Interviewer: How does a binder deal with a surface that mixes aromatic rings, prolines and positively charged side chains?

Designer: It has to cover nonpolar patches without leaving buried polar groups unpaired. That is the problem posed by our target, a bacterial PadR transcription regulator N-terminal domain-containing protein. All structures and binding effects here are predicted by computation, with nothing measured experimentally.

Interviewer: The target sequence is: MEDNSGHLKKFQKELSAGTVSLVLLAVLAQSRQPMYGYQIAKRLEEVGEGVLAGKQSALYPVLRNLEGAGLLASEVEPSISGPPRRYYRITKQGREVLRDWVDAWSATRDSVDAVLQGGV

The starting minibinder, 64 residues long, is: SDDVEYDEGEAFFFIMTKISDNGQFDEIAKEDEFDEDAMAAFIAKYRAKYLREYKAILREIRAQ

Predicted structure:
């Protein structure tokens, strides 16, 4: 049974899950090159303070989920300066889905803001 | 010390790639992958092994 702090944590987790996926697809769509997980994590951290809540472990399940859905693809590439790295890129389907998600986010943002501007 | 210097973030993603390539994510329920505590406990099972492999690769590269 959750107390009030538990309600906030649950809300933040639910909000973050959808927000992180949208931002992650957008970052990959904006990139001219495939990105490996650490580069993605750094980019997300720089774009929005606390988007990952400072936890790189939270990013990897999202990447796996999006790849499993066919929105991302990845390949392991050798490196002469370090160990092999797994690079991710957005797929054609991922770009089509991203456009739909951006529209849905815009509508959701507008609806929520309209209600909240009525005062709480 | 005798240890090689490394970036924790880069090592983490190497570890995740090794777990994935070895099919070891099959050992954790998909819903538990999004549970921070369950995921941390799961990663801990493999971290020492794959971190040693990561460091060994770095030592080899830097020795050249």
């Amino acid at each position: 049974m959750e107390d009030n702090s538990g309600h906030l944590k649950k809300f933040q987790k639910e909000l973050s899950a959808g927000t992180v996926s949208l931002v992650l697809l957008a970052v990959l769509a904006q990139s001219r090159q495939p990105m490996y997980g650490y580069q993605i994590a750094k980019r997300l951290e720089e774009v929005g303070e606390g988007v990952l809540a400072g936890k790189q472990s939270a990013l990897y399940p999202v990447l796996r989920n999006l790849e499993g859905a066919g929105l991302l693809a990845s390949e392991v590439e050798p490196s002469i300066s370090g160990p092999p790295r797994r690079y991710y890129r957005i797929t054609k389907q991922g770009r089509e889905v991203l456009r739909d998600w951006v529209d849905a986010w815009s509508a959701t943002r507008d609806s929520v803001d309209a209600v909240l501007q009525g005062g709480v | 010390s005798d240890d090689v210097e490394y970036d924790e973030g880069e090592a983490f993603f190497f570890i995740m790639t090794k777990i994935s390539d070895n099919g070891q994510f099959d050992e954790i329920a998909k819903e538990d992958e999004f549970d921070e505590d369950a995921m941390a406990a799961f990663i801990a099972k493999y971290r020492a092994k794959y971190l040693r492999e990561y460091k060994a690769i770095l030592r080899e590269i830097r020795a050249q």

Each round edits the reference, meaning the best design so far. We begin with F12H, in the binder's first helix, where Phe12 rests against target Gln56 and Ser57. What happens?

Designer: Predicted affinity is about the same, so the reference stays. His12 has no lasting target contact, which suggests the phenylalanine's contacts add little.

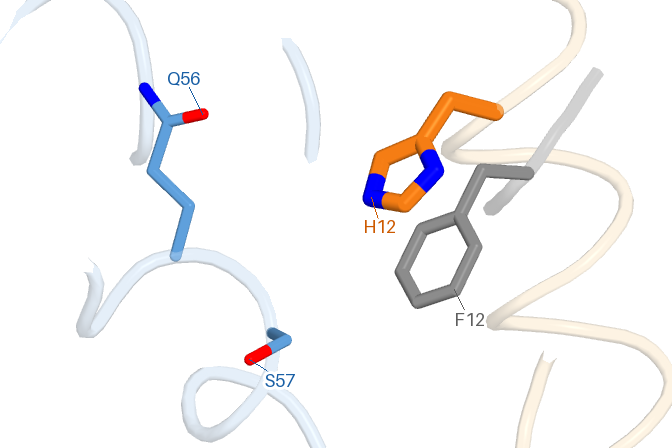
F12H beside target Gln56 and Ser57, with the old side chain gray, the new one orange and target residues blue. The close-ups each come from a single predicted structure, whose polar contacts are dashed; the text goes by what most predictions agree on, which may be fewer bonds.

Interviewer: In the same helix, binder Asp21 forms a salt bridge with target Arg86. What about D21A?

Designer: It is expected to hurt, and Asp21 stays. Alanine makes no steady contact, so the lost charge pair is the likely cost.

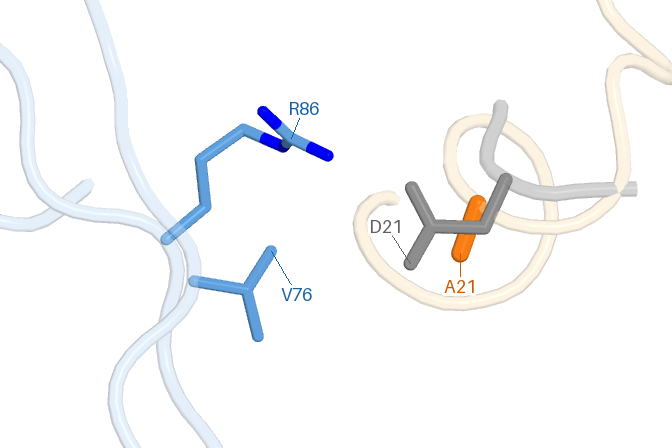
D21A with target Val76 and Arg86.

Interviewer: Binder Glu10, also in that helix, lies against target Tyr36 and Tyr38, hydrogen-bonds to Tyr36 and pairs with Arg85. How does E10W fare?

Designer: It ranks far lower and is dropped. The binder can no longer be placed reliably, so there are no new contacts to read. A bulky indole may not fit this polar spot.

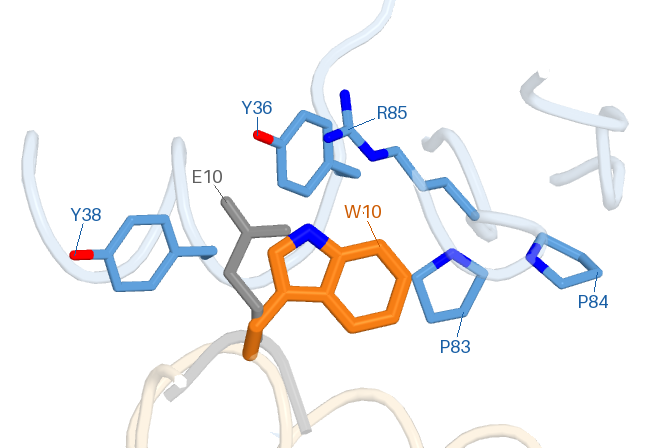
E10W with target Tyr36, Tyr38, Pro83, Pro84 and Arg85.

Interviewer: And E10L, replacing that same glutamate?

Designer: Predicted affinity is lower, so Glu10 stays. Leucine touches target Tyr36, Tyr38 and Arg85, but offers neither hydrogen bond nor charge. Packing alone seems a poor substitute.

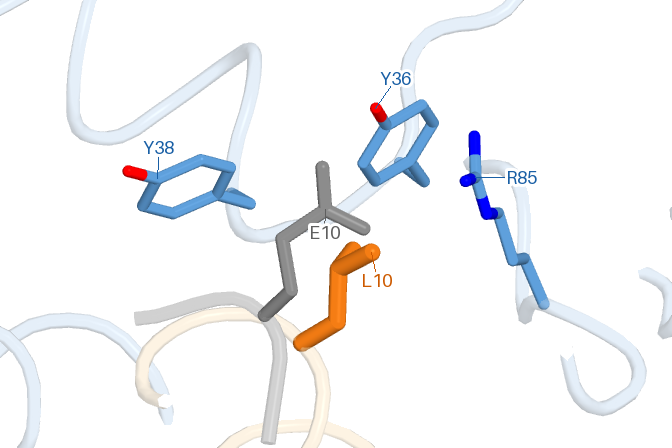
E10L with target Tyr36, Tyr38 and Arg85.

Interviewer: Next is G9F+M16Y+L58I. Binder Gly9 grazes target Tyr38 and Gln56, while binder Met16 meets target Tyr60 through packing and a backbone hydrogen bond. Leu58, in the binder's third helix, brushes target Gly82 and Pro83.

Designer: The combination ranks far lower and is set aside. No dependable bound arrangement emerges. Two new rings might crowd the interface, but no single edit can be blamed.

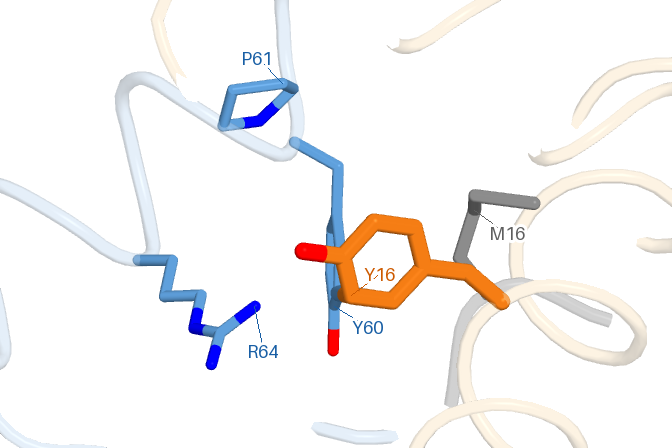
M16Y with target Tyr60, Pro61 and Arg64.

Interviewer: Lys30, in the binder's second helix, sits near the positive charge of target Arg64. What does K30E do?

Designer: It is expected to help, and this design becomes the reference. Glu30 hydrogen-bonds to target Asn65. Reversing the charge also removes a repulsion, which probably contributes to the gain.

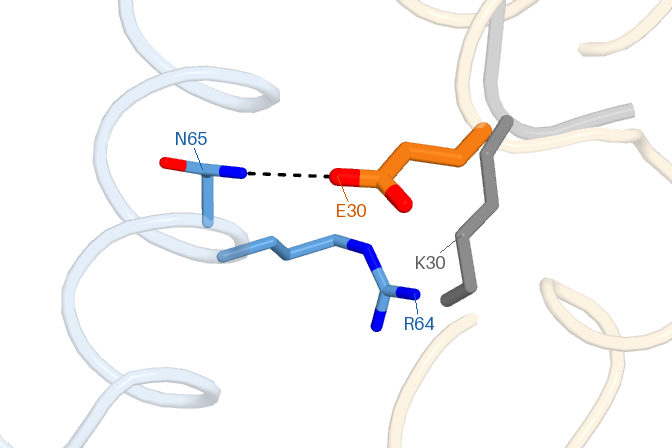
K30E with target Arg64 and Asn65.

Interviewer: Consider D7L+Y54R+I61L. Asp7, in a binder loop, touches and hydrogen-bonds to target Tyr38. In the binder's third helix, Tyr54 covers target Pro83, and Ile61 meets target Ser81 and Gly82.

Designer: Predicted affinity is far lower, and the reference holds. The binder's placement becomes uncertain. Losing a hydrogen bond or adding arginine near a positive surface could matter, but this round cannot separate the causes.

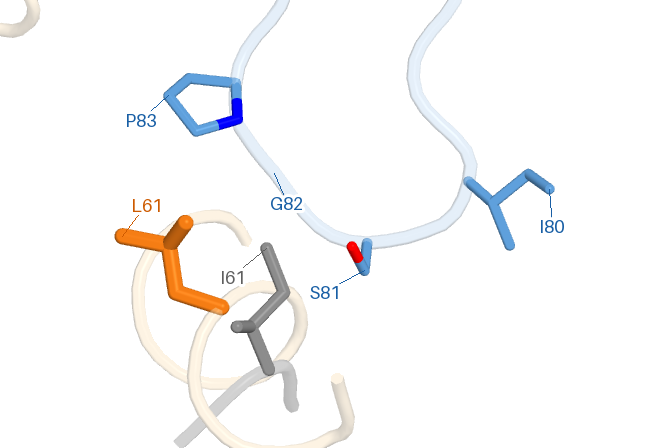
I61L with target Ile80, Ser81, Gly82 and Pro83.

Interviewer: Phe13, in the binder's first helix, nestles among target Tyr36, Gly37, Tyr38, Ala41, Gln56, Leu59 and Tyr60. What follows from F13D?

Designer: Predicted affinity is far higher, giving a new reference. Asp13 hydrogen-bonds to target Tyr60 and to the backbone of Gly37 and Tyr38, while still touching Tyr36. Those backbone groups begin a target helix, where amide hydrogens lack their usual helical partners. Aspartate can satisfy them and a phenyl ring cannot, which probably explains the gain. Nearby contacts shift too: binder Met16 loses its backbone hydrogen bond to target Tyr60 but reaches target Ser57.

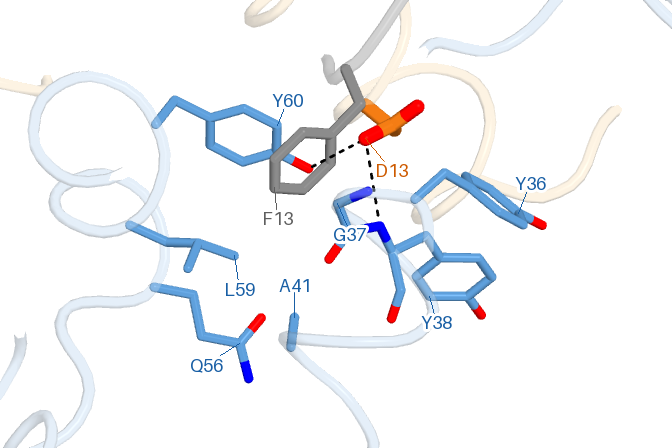
F13D with target Tyr36, Gly37, Tyr38, Ala41, Gln56, Leu59 and Tyr60.

Interviewer: Glu31, in the binder's second helix, only skims target Lys13. What about E31D?

Designer: The ranking hardly moves, and Glu31 stays. Aspartate skims the same lysine, so side-chain length seems unimportant at this edge.

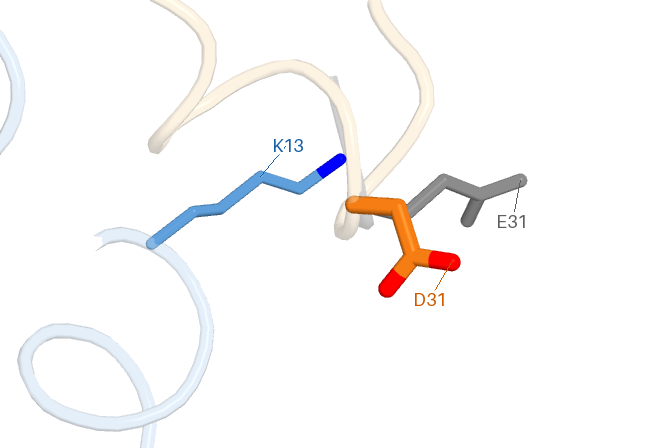
E31D with target Lys13.

Interviewer: E10R returns to the binder glutamate that engages target Tyr36, Tyr38 and Arg85. How does it compare?

Designer: It ranks lower and is not kept. Arginine still hydrogen-bonds to target Tyr36, but puts positive charge beside target Arg85, and binder Asp7 loses hold of target Tyr38. Taken with the leucine and tryptophan results, this suggests the negative charge matters.

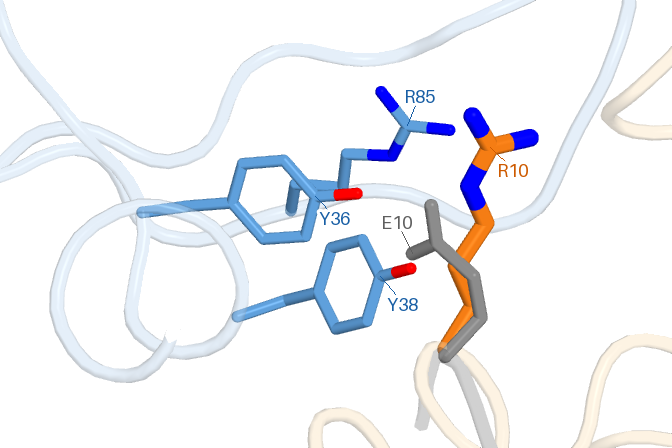
E10R with target Tyr36, Tyr38 and Arg85.

Interviewer: Asp26, in a binder loop, forms a salt bridge with target Arg64. What does D26S do?

Designer: Predicted affinity is essentially unchanged, as is the reference. Serine scarcely reaches the arginine. Unlike the bridge from binder Asp21, this one seems dispensable, though the contacts do not say why.

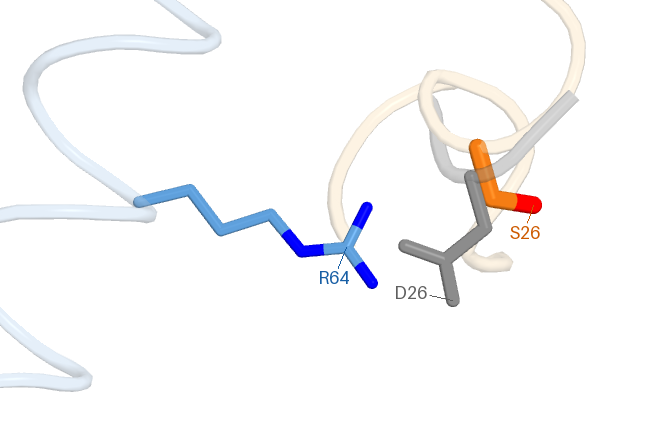
D26S with target Arg64.

Interviewer: Now A29S+E33W+E60A. Glu33, in the binder's second helix, touches target Pro61. Binder Ala29, in a loop, and Glu60, in the third helix, have no steady target partners.

Designer: Together they are expected to help, and all three enter the reference. Trp33 spreads across target Pro61, Val62 and Asn65, while binder Ser29 and Ala60 remain without partners. A ring covering that patch is a plausible reason, although its effect is not isolated.

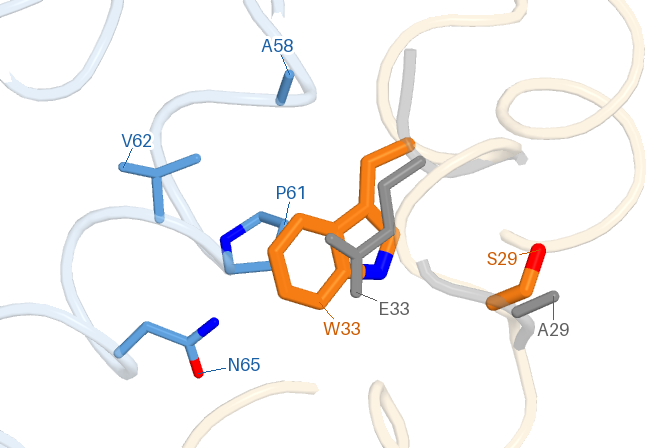
E33W and A29S with target Ala58, Pro61, Val62 and Asn65.

Interviewer: What about D13N+Y54F+I61L? Binder Asp13 bonds to target Gly37, Tyr38 and Tyr60, while binder Tyr54 and Ile61 touch target Pro83 and Gly82, respectively.

Designer: It ranks about level, so the reference stays. Asn13 keeps the hydrogen bonds to target Tyr60 and the Tyr38 backbone, losing the one to Gly37. Binder Phe54 and Leu61 preserve the old packing. Hydrogen bonding may therefore matter more than charge at position 13, though the accompanying edits could mask a cost.

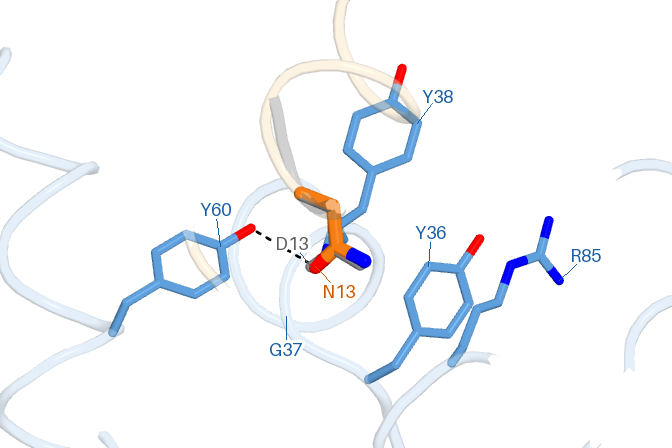
D13N with target Tyr36, Gly37, Tyr38, Tyr60 and Arg85.

Interviewer: Glu5, in the binder's opening loop, has no regular target contact. And E5P?

Designer: It is expected to make little difference and is not adopted. Proline finds no partner either, and the loop apparently tolerates its stiffness.

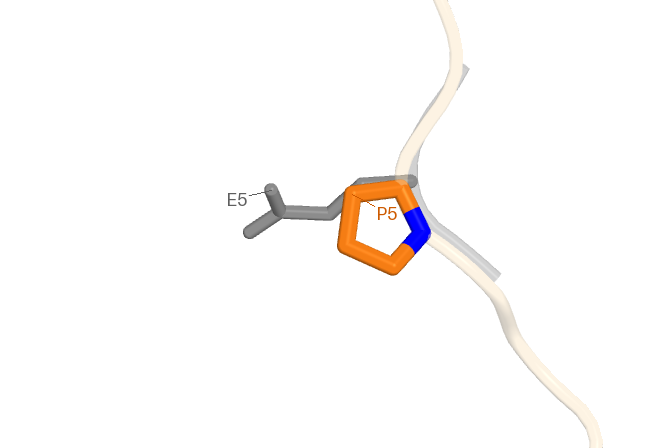
E5P, with no target residue near enough to draw.

Interviewer: Take G9W+F14Q+M39V. In the binder's first helix, Gly9 grazes target Tyr38 and Phe14 leans on target Pro83. Met39, in its third helix, contacts target Ser57 and Pro61.

Designer: These edits are expected to hurt greatly and are discarded. Trp9 reaches target Tyr38, Ala41 and Gln56. Gln14 keeps target Pro83 and bonds to the Pro84 backbone, while Val39 only brushes target Ser57. Meanwhile, binder Asp7 and Asp13 lose their hydrogen bonds to target Tyr38. The new contacts may displace more valuable ones, but the edits cannot be judged separately.

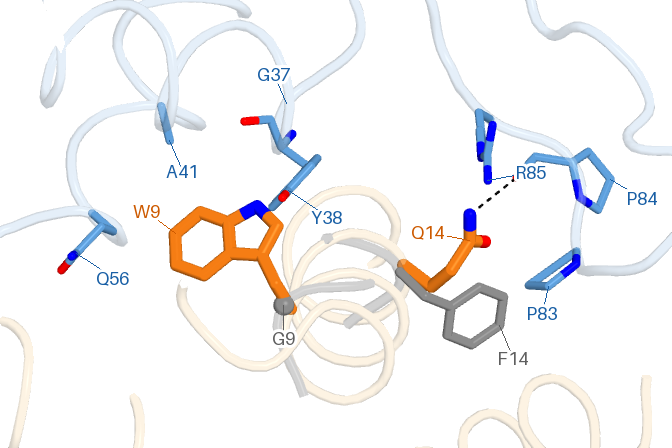
G9W and F14Q with target Gly37, Tyr38, Ala41, Gln56, Pro83, Pro84 and Arg85.

Interviewer: How about Y54H, changing the binder ring that covers target Pro83?

Designer: Predicted affinity is similar, and Tyr54 stays. Histidine covers the same proline, so a smaller ring appears sufficient.

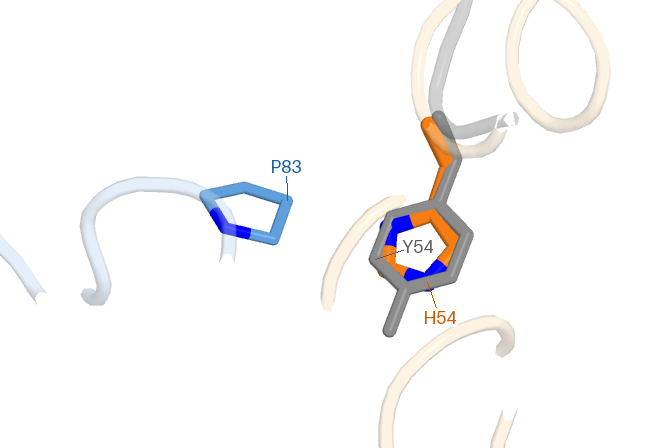
Y54H with target Pro83.

Interviewer: Binder Trp33 spans target Pro61, Val62 and Asn65. What happens with W33Y?

Designer: The two rank about equally, and Trp33 stays. Tyrosine retains only target Pro61, suggesting that tryptophan's wider reach is not essential.

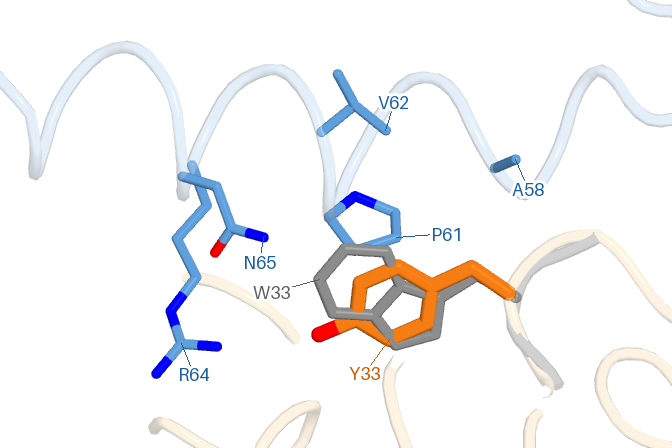
W33Y with target Ala58, Pro61, Val62, Arg64 and Asn65.

Interviewer: Next, E5P+G9H+K55I. Binder Gly9 lightly touches target Tyr38. Binder Glu5 and third-helix Lys55 have no steady target partners.

Designer: There is no clear change in predicted affinity, so the reference holds. His9 settles against target Tyr38, but binder Asp7 loses its hydrogen bond there, perhaps an even trade. The other two positions remain out of contact.

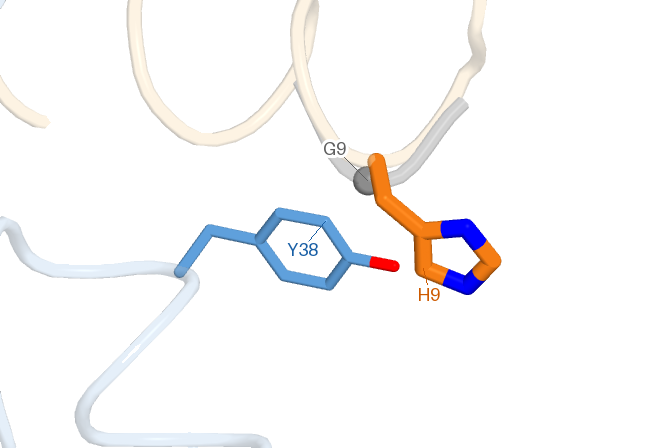
G9H with target Tyr38.

Interviewer: And Y54F alone, at the binder's contact with target Pro83?

Designer: It ranks alongside the reference, which stays. Phenylalanine maintains the contact, so the tyrosine hydroxyl seems unnecessary.

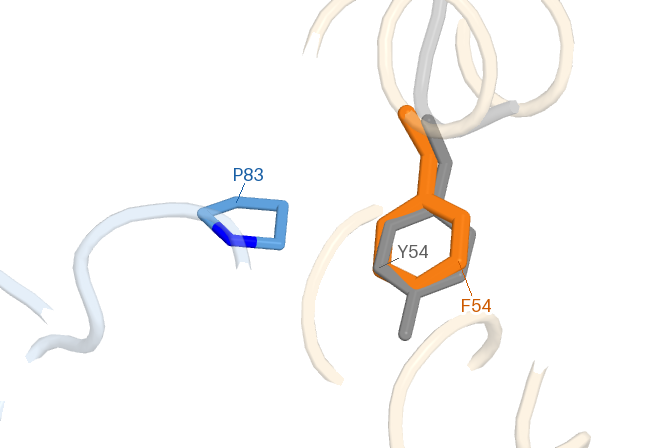
Y54F with target Pro83.

Interviewer: Which design comes out best overall?

Designer: The one carrying F13D+A29S+K30E+E33W+E60A. It ranks far higher than the start, and its interface is predicted with confidence.

Its sequence is: SDDVEYDEGEAFDFIMTKISDNGQFDEISEEDWFDEDAMAAFIAKYRAKYLREYKAILRAIRAQ

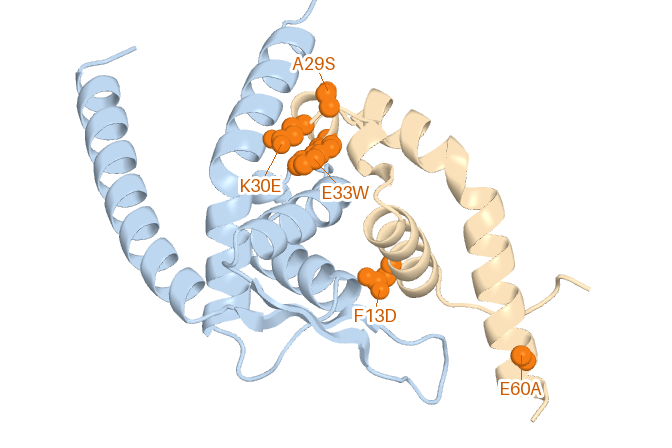
The final complex, with the target pale blue, the binder pale orange and side chains that differ from the start as orange spheres.

Interviewer: What does this target want from a binder?

Designer: The predictions favor a small hydrogen-bond acceptor at binder position 13, aspartate or perhaps asparagine, facing target Tyr60 and the backbone around Tyr38. They also favor acidic residues at binder positions 10 and 21, paired with target Arg85 and Arg86, and glutamate over lysine at position 30, near target Arg64.

Around those polar anchors, rings appear to suit the prolines: tryptophan or tyrosine at binder position 33 against target Pro61, and tyrosine, phenylalanine or histidine at position 54 against target Pro83. Binder Phe34 also covers a patch around target Ala17 and Val20, though no round tests it.

The predictions argue against removing the acids at binder positions 10 and 21, or placing positive charge beside the target's arginines. More tentatively, they discourage large rings that crowd target Tyr38 and disturb its hydrogen bonds.